# Designing a minibinder for a Hoeflea PqqD family protein

The target is a PqqD family protein from Hoeflea.

Target sequence: MTLDPQSRFKLSDKATFRSVGDNGVILNTATGQIYSCNSTAEAFLRHMDGHRDLGETADAVCGEFDIEREVLLSDLEELLTYLQSEGVLDHIDAEH

Starting binder: EKRRAFFKPYNYYDKKADDKDIIDMKEFLEEEVKEKEFLTVEPFLEDDKNLIVRLIVNEKKIKDEDWDDIVEIIVDIMEKYKSKIVRIIVDFVD

All structures are predicted, and each effect comes from comparing computed interfaces rather than from measurement.

## Ala5Leu, Lys8Ser and Val90Ile

What happens with Ala5Leu and Lys8Ser in the binder's N-terminal loop, plus Val90Ile in its third strand? Predicted affinity falls. Neither this design nor the starting binder docks convincingly, so contacts offer no explanation. The starting binder remains the parent, the best design so far.

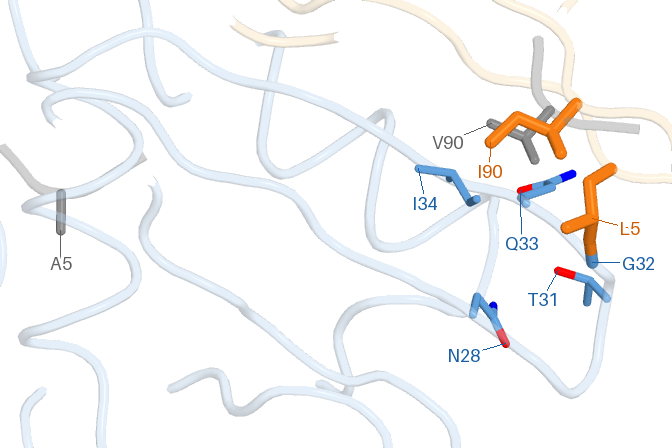
Ala5Leu and Val90Ile near target Thr31, Gly32 and Ile34, with old side chains gray, new ones orange and target residues blue. Dashes in these pictures mark polar contacts in a single prediction; some don't hold up in repeat predictions, and the text doesn't count them.

## Arg4Thr and Phe92Val

How do Arg4Thr in the loop and Phe92Val in the third strand affect binding? Predicted affinity is about the same. The binder's placement is still uncertain, and neither mutation is kept.

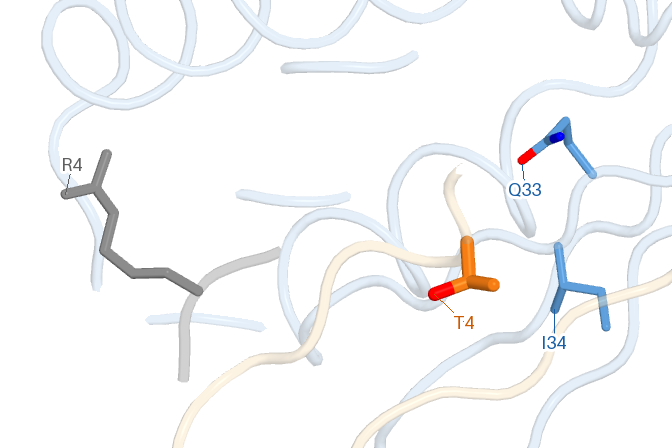
Arg4Thr with target Gln33 and Ile34.

## Ile70Leu, Ile74Glu and Glu79Gln

What do Ile70Leu, Ile74Glu and Glu79Gln do in the binder's second helix? Together they are predicted to impair binding. Without a reliable pose the cause is unclear, and the parent stays.

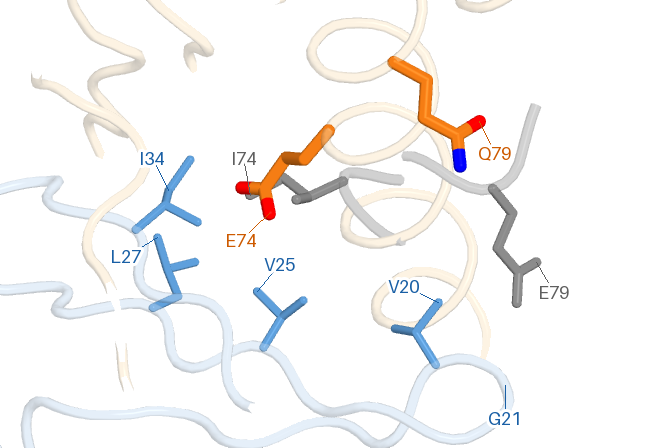
Ile74Glu and Glu79Gln with target Val20, Val25, Leu27 and Ile34.

## Lys2Pro, Arg3Asn and Glu79Tyr

What about Lys2Pro and Arg3Asn in the loop, with Glu79Tyr in the second helix? This design is predicted to bind more tightly and becomes the parent. A credible pose emerges, in which binder Asn3 hydrogen-bonds through its backbone to target Thr40, lies against Phe65 and Asp66, and bonds to the Asp66 backbone. Binder Pro2 and Tyr79 make no consistent contact, but the gain cannot be assigned to any one mutation.

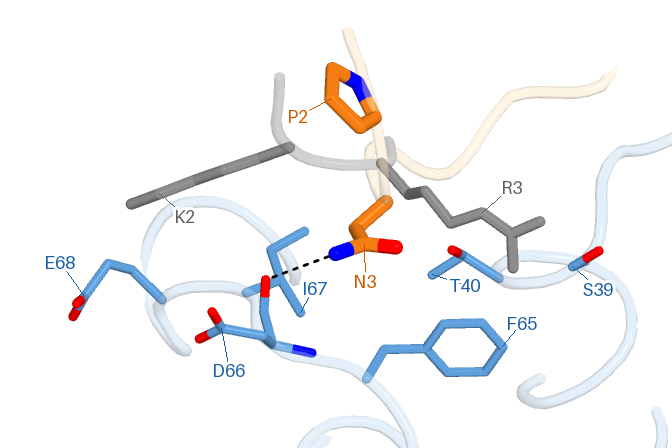
Arg3Asn and Lys2Pro with target Thr40, Phe65 and Asp66.

## Ala5Asn

How does the loop respond to Ala5Asn? Predicted affinity falls, so the mutation is dropped. Binder Ala5 rests against target Thr40 and Ala41, with a backbone hydrogen bond to Asp75. With asparagine the pose becomes uncertain again, perhaps because a short polar amide finds no good partner here.

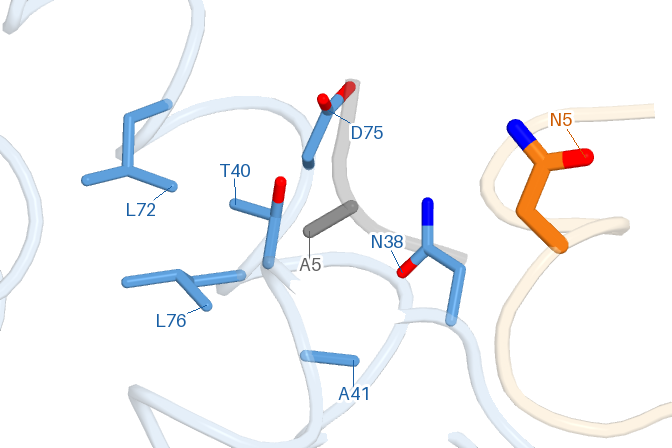
Ala5Asn with target Thr40, Ala41 and Asp75.

## Ala5Lys

What does Ala5Lys do at the same position? It is predicted to boost binding and is carried forward. Binder Lys5 forms a salt bridge with target Asp75, lies against it, and hydrogen-bonds through its backbone to Asn38. Binder Phe6 takes over the packing against target Thr40 and Ala41 and also meets Asp75, while binder Asn3 gives up its hydrogen bonds. The likely benefit is a rearranged loop that matches charge to charge and brings a large ring onto the target's helices.

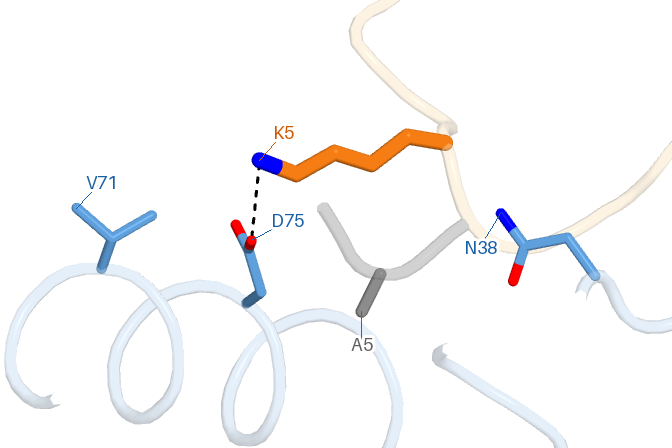
Ala5Lys with target Asn38, Val71 and Asp75.

## Phe7Leu

What follows from Phe7Leu, further along the loop? The design is predicted to bind more weakly and is set aside. Binder Phe7 spans target Tyr35, Cys37, Leu79, Tyr82 and Leu83, whereas the smaller leucine misses Tyr35 and Leu83. In this parent, that lost reach seems to outweigh new contacts from binder Phe6 to target Asn38 and Leu76.

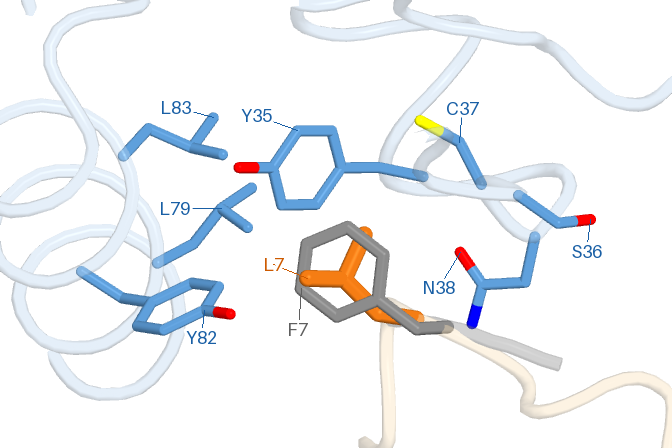
Phe7Leu with target Tyr35, Cys37, Leu79, Tyr82 and Leu83.

## Val75Ala

What is the effect of Val75Ala in the second helix? Predicted affinity rises, making this the parent. Binder Val75 sits against target Val20 and Val25, while alanine only grazes them, Arg18 and Ser19. Binder Asp68 also trades its salt bridge with target Arg18 for a hydrogen bond to Thr16. A smaller side chain may let the helix settle better on the target's strands, though the contacts alone do not explain the gain.

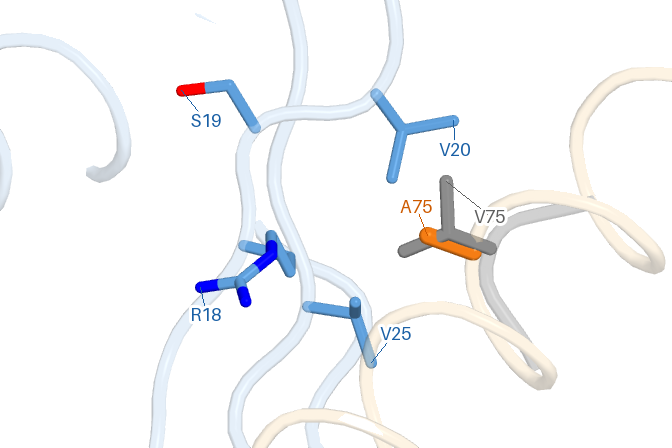
Val75Ala with target Arg18, Ser19, Val20 and Val25.

## Lys16Pro

How does the loop mutation Lys16Pro fare? It is predicted to improve binding and is kept. Neither side chain makes lasting contact with the target, so any effect is probably indirect. Proline restricts the backbone and might steady the loop.

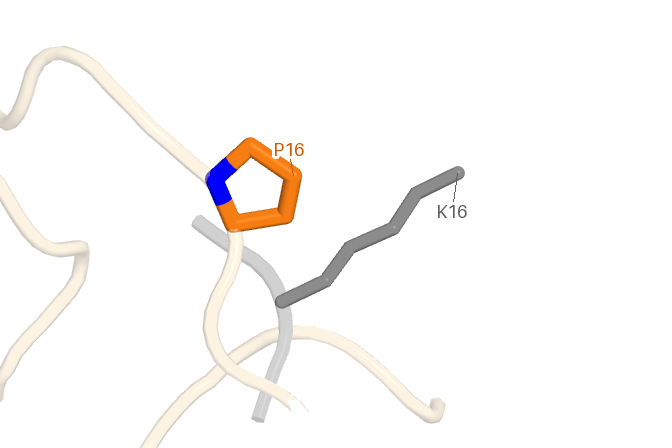
Lys16Pro, with no target residue close enough to be drawn.

## Lys8Ile and Ile70Val

What comes of pairing Lys8Ile in the loop with Ile70Val in the second helix? The pair is predicted to boost binding, and both enter the parent. Binder Ile8 keeps lysine's backbone-to-backbone hydrogen bond with target Ser36 and adds packing against Asn23, Cys37 and Asn38. Its branched side chain may suit this strand-like pairing. Binder Val70 rests on target Leu27, which isoleucine only brushes, and binder Tyr79 gains contact with target Gly21. Either mutation could be responsible.

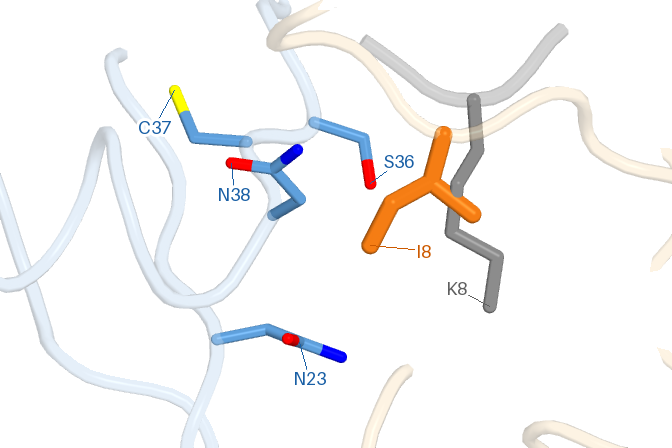
Lys8Ile with target Asn23, Ser36, Cys37 and Asn38.

## Phe6His

What happens when Phe6His swaps one ring for another? Predicted affinity falls sharply, and the parent stays. Binder Phe6 nestles among target Thr40, Ala41, Asp75, Leu76 and Leu79, its backbone bonded to that of Asn38. Histidine loses all this and merely skims target Ile34 and Ser36, while binder Ile8 loses its packing too. The more polar ring appears unable to anchor the loop on this largely nonpolar patch.

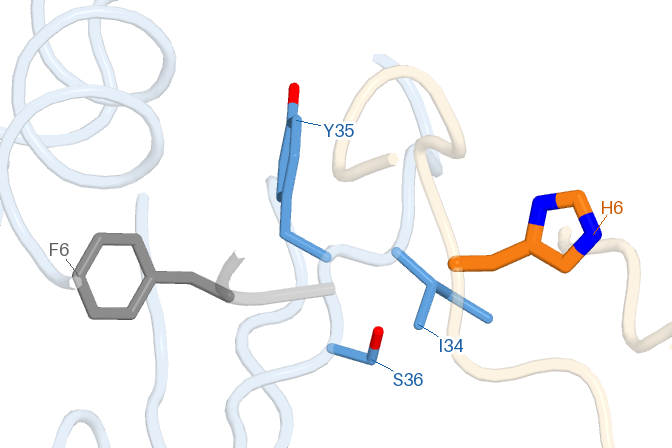
Phe6His with target Ile34, Tyr35 and Ser36.

## Phe7Ala and Glu72Lys

How do Phe7Ala in the loop and Glu72Lys in the second helix perform? They are predicted to diminish binding and are discarded. Binder Ala7 keeps phenylalanine's contact with target Cys37 but cannot reach Leu79 or Tyr82, and binder Ile8 loses its packing. Binder Lys72 replaces a salt bridge to target Arg18 with a nearby like charge. Lost hydrophobic contact and repulsion are both plausible causes.

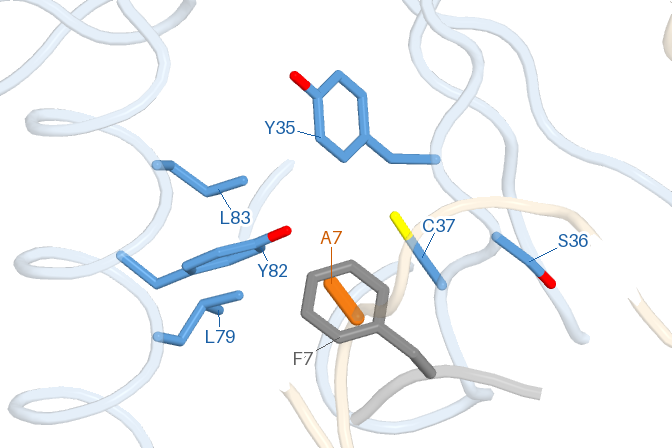
Phe7Ala with target Cys37, Leu79 and Tyr82.

## Phe7Arg, Asp68Ser and Ala75Thr

What about Phe7Arg in the loop, with Asp68Ser and Ala75Thr in the second helix? This design is predicted to bind far more weakly and is not kept. Binder Arg7 leaves target Cys37, Leu79 and Tyr82, making only a backbone hydrogen bond to Ser36, and binder Lys5 loses its salt bridge. Binder Ser68 lacks aspartate's hydrogen bond to target Thr16, although binder Thr75 gains one to Arg18 and contacts Val20 and Val25. A charge at a hydrophobic site is a likely culprit, but its effect is not isolated.

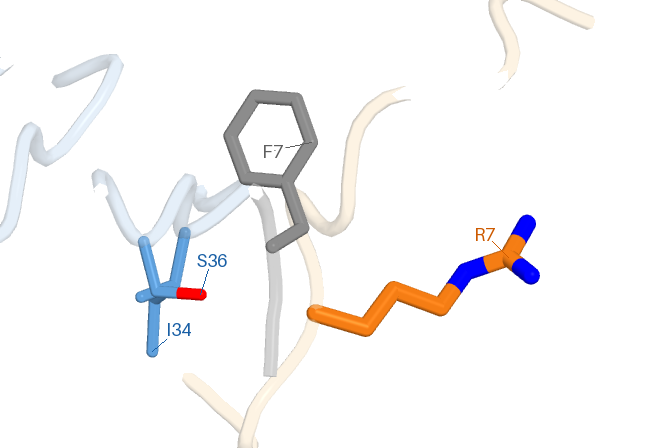
Phe7Arg with target Ile34 and Ser36.

## Lys5Val and Tyr79Glu

What results from Lys5Val in the loop and Tyr79Glu in the second helix? Binding is predicted to be weaker, so the parent stands. Binder Val5 cannot form lysine's salt bridge with target Asp75 and moves onto Thr40, Ala41, Leu76 and Leu79, apparently displacing binder Phe6. Binder Glu79 hardly reaches target Val20 and Gly21, where tyrosine lies snugly. Either the shifted loop or the missing tyrosine ring could account for the loss.

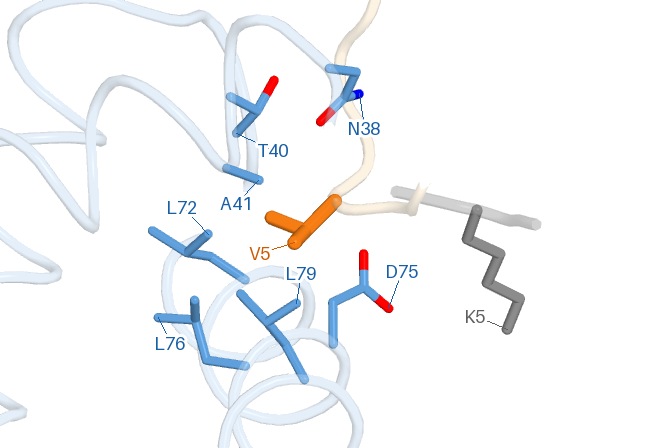
Lys5Val with target Thr40, Ala41, Asp75, Leu76 and Leu79.

## Pro2Ile and Phe6Asp

How does the loop respond to Pro2Ile with Phe6Asp? Predicted affinity falls steeply, and both are dropped. The pose shifts: binder Asp6 abandons phenylalanine's site and only brushes target Gln33 and Ile34, while binder Lys5 loses target Asp75. Binder Ile2 adds target Cys37 and Leu79 to proline's contact with Tyr82. As with histidine, a polar residue at binder position 6 probably unseats the loop, and aspartate could also be repelled by target Asp75.

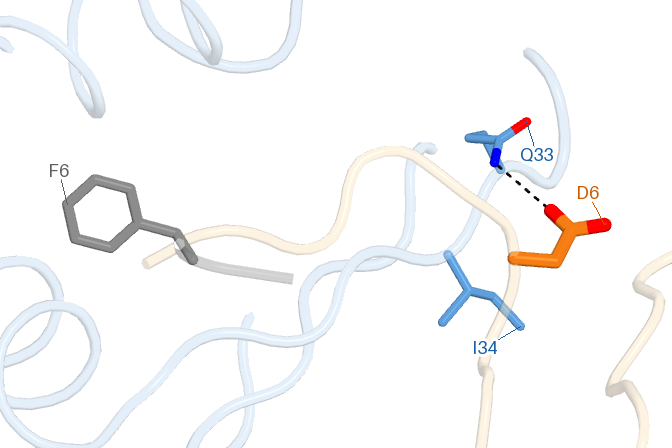
Phe6Asp with target Gln33 and Ile34.

## Phe7Leu and Phe92Leu

What does Phe7Leu do alongside Phe92Leu in the third strand? Predicted affinity is essentially unchanged, and the parent stays. In this parent, binder Phe7 packs only against target Cys37, Leu79 and Tyr82, all of which leucine retains. Binder Leu92 likewise preserves contact with target Ala30, Thr31 and Gly32, and binder Val90 picks up target Leu27. Leucine seems an adequate substitute in this setting.

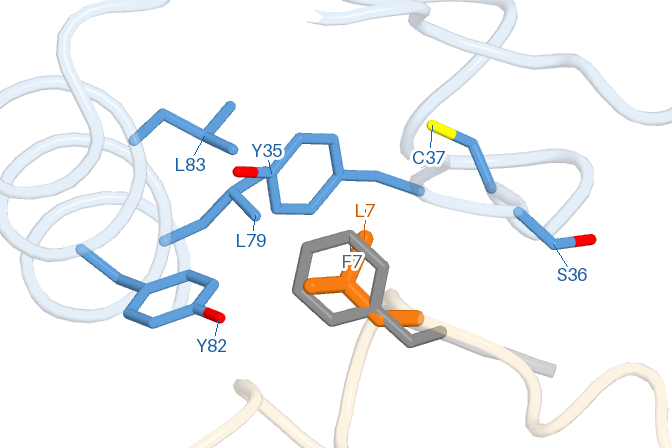
Phe7Leu with target Cys37, Leu79 and Tyr82.

## Phe7Leu and Val71Thr

What does Phe7Leu do alongside Val71Thr in the second helix? The design is predicted to bind more tightly, and both mutations are kept. Binder Leu7 again holds target Cys37, Leu79 and Tyr82. Binder Thr71 keeps valine's packing against target Thr16 and Arg18, loses Leu27, and hydrogen-bonds to Thr16 in place of binder Asp68. Binder Ile8 and Tyr10 gain packing against target Ser36. Threonine's hydroxyl, on a valine-sized side chain, plausibly supplies the gain, though Val71Thr is not tested alone.

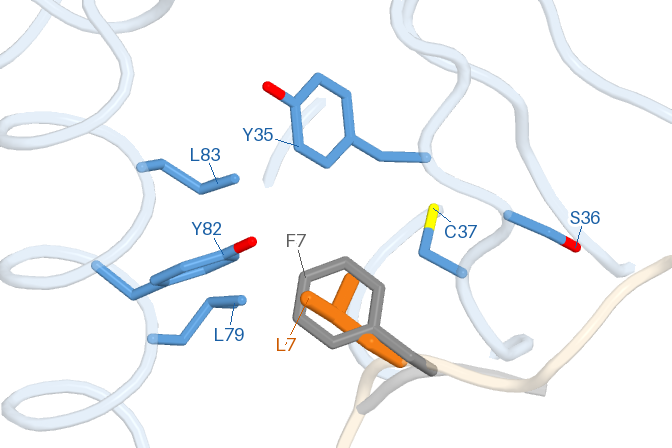
Phe7Leu with target Cys37, Leu79 and Tyr82.

## The resulting binder

Which design is best overall? The one that adds Phe7Leu and Val71Thr, which has a confidently modelled interface and is predicted to bind far more tightly than the starting binder. It also carries Lys2Pro, Arg3Asn, Ala5Lys, Lys8Ile, Lys16Pro, Ile70Val, Val75Ala and Glu79Tyr.

Final sequence: EPNRKFLIPYNYYDKPADDKDIIDMKEFLEEEVKEKEFLTVEPFLEDDKNLIVRLIVNEKKIKDEDWDDVTEIIADIMYKYKSKIVRIIVDFVD

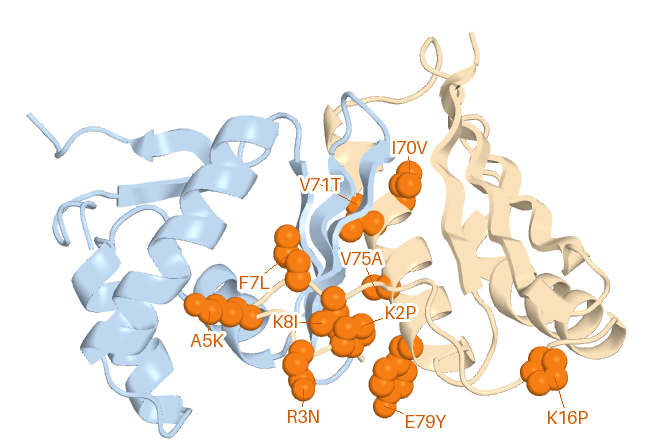
The final complex, with the target pale blue, the binder pale orange and side chains that differ from the start as orange spheres.

## What the target wants

What do the predictions favor? Above all, they favor a binder loop anchored by Phe6 among target Thr40, Ala41, Leu72, Leu76 and Leu79, with Lys5 pairing with target Asp75. Binder position 7 suits a sizable hydrophobic residue against target Cys37, Leu79 and Tyr82, with leucine sufficing only in later designs. Binder Phe6 and Ile8 add backbone hydrogen bonds to target Asn38 and Ser36.

On the binder's second helix, the models favor threonine at 71 facing target Thr16, a small residue at 75, and tyrosine at 79 over target Val20 and Gly21. Binder Tyr10, Trp67, Ile74, Met78, Ile88, Val90 and Phe92 provide hydrophobic cover for the target's hairpin from Val25 to Ile34, although none is tested alone.

The clearest thing to avoid is a polar or charged residue at binder position 6. Asparagine at 5 is also disfavored. On the weaker evidence of combined mutations, so are valine at 5, alanine or arginine at 7, glutamate at 79, and lysine at 72 beside target Arg18.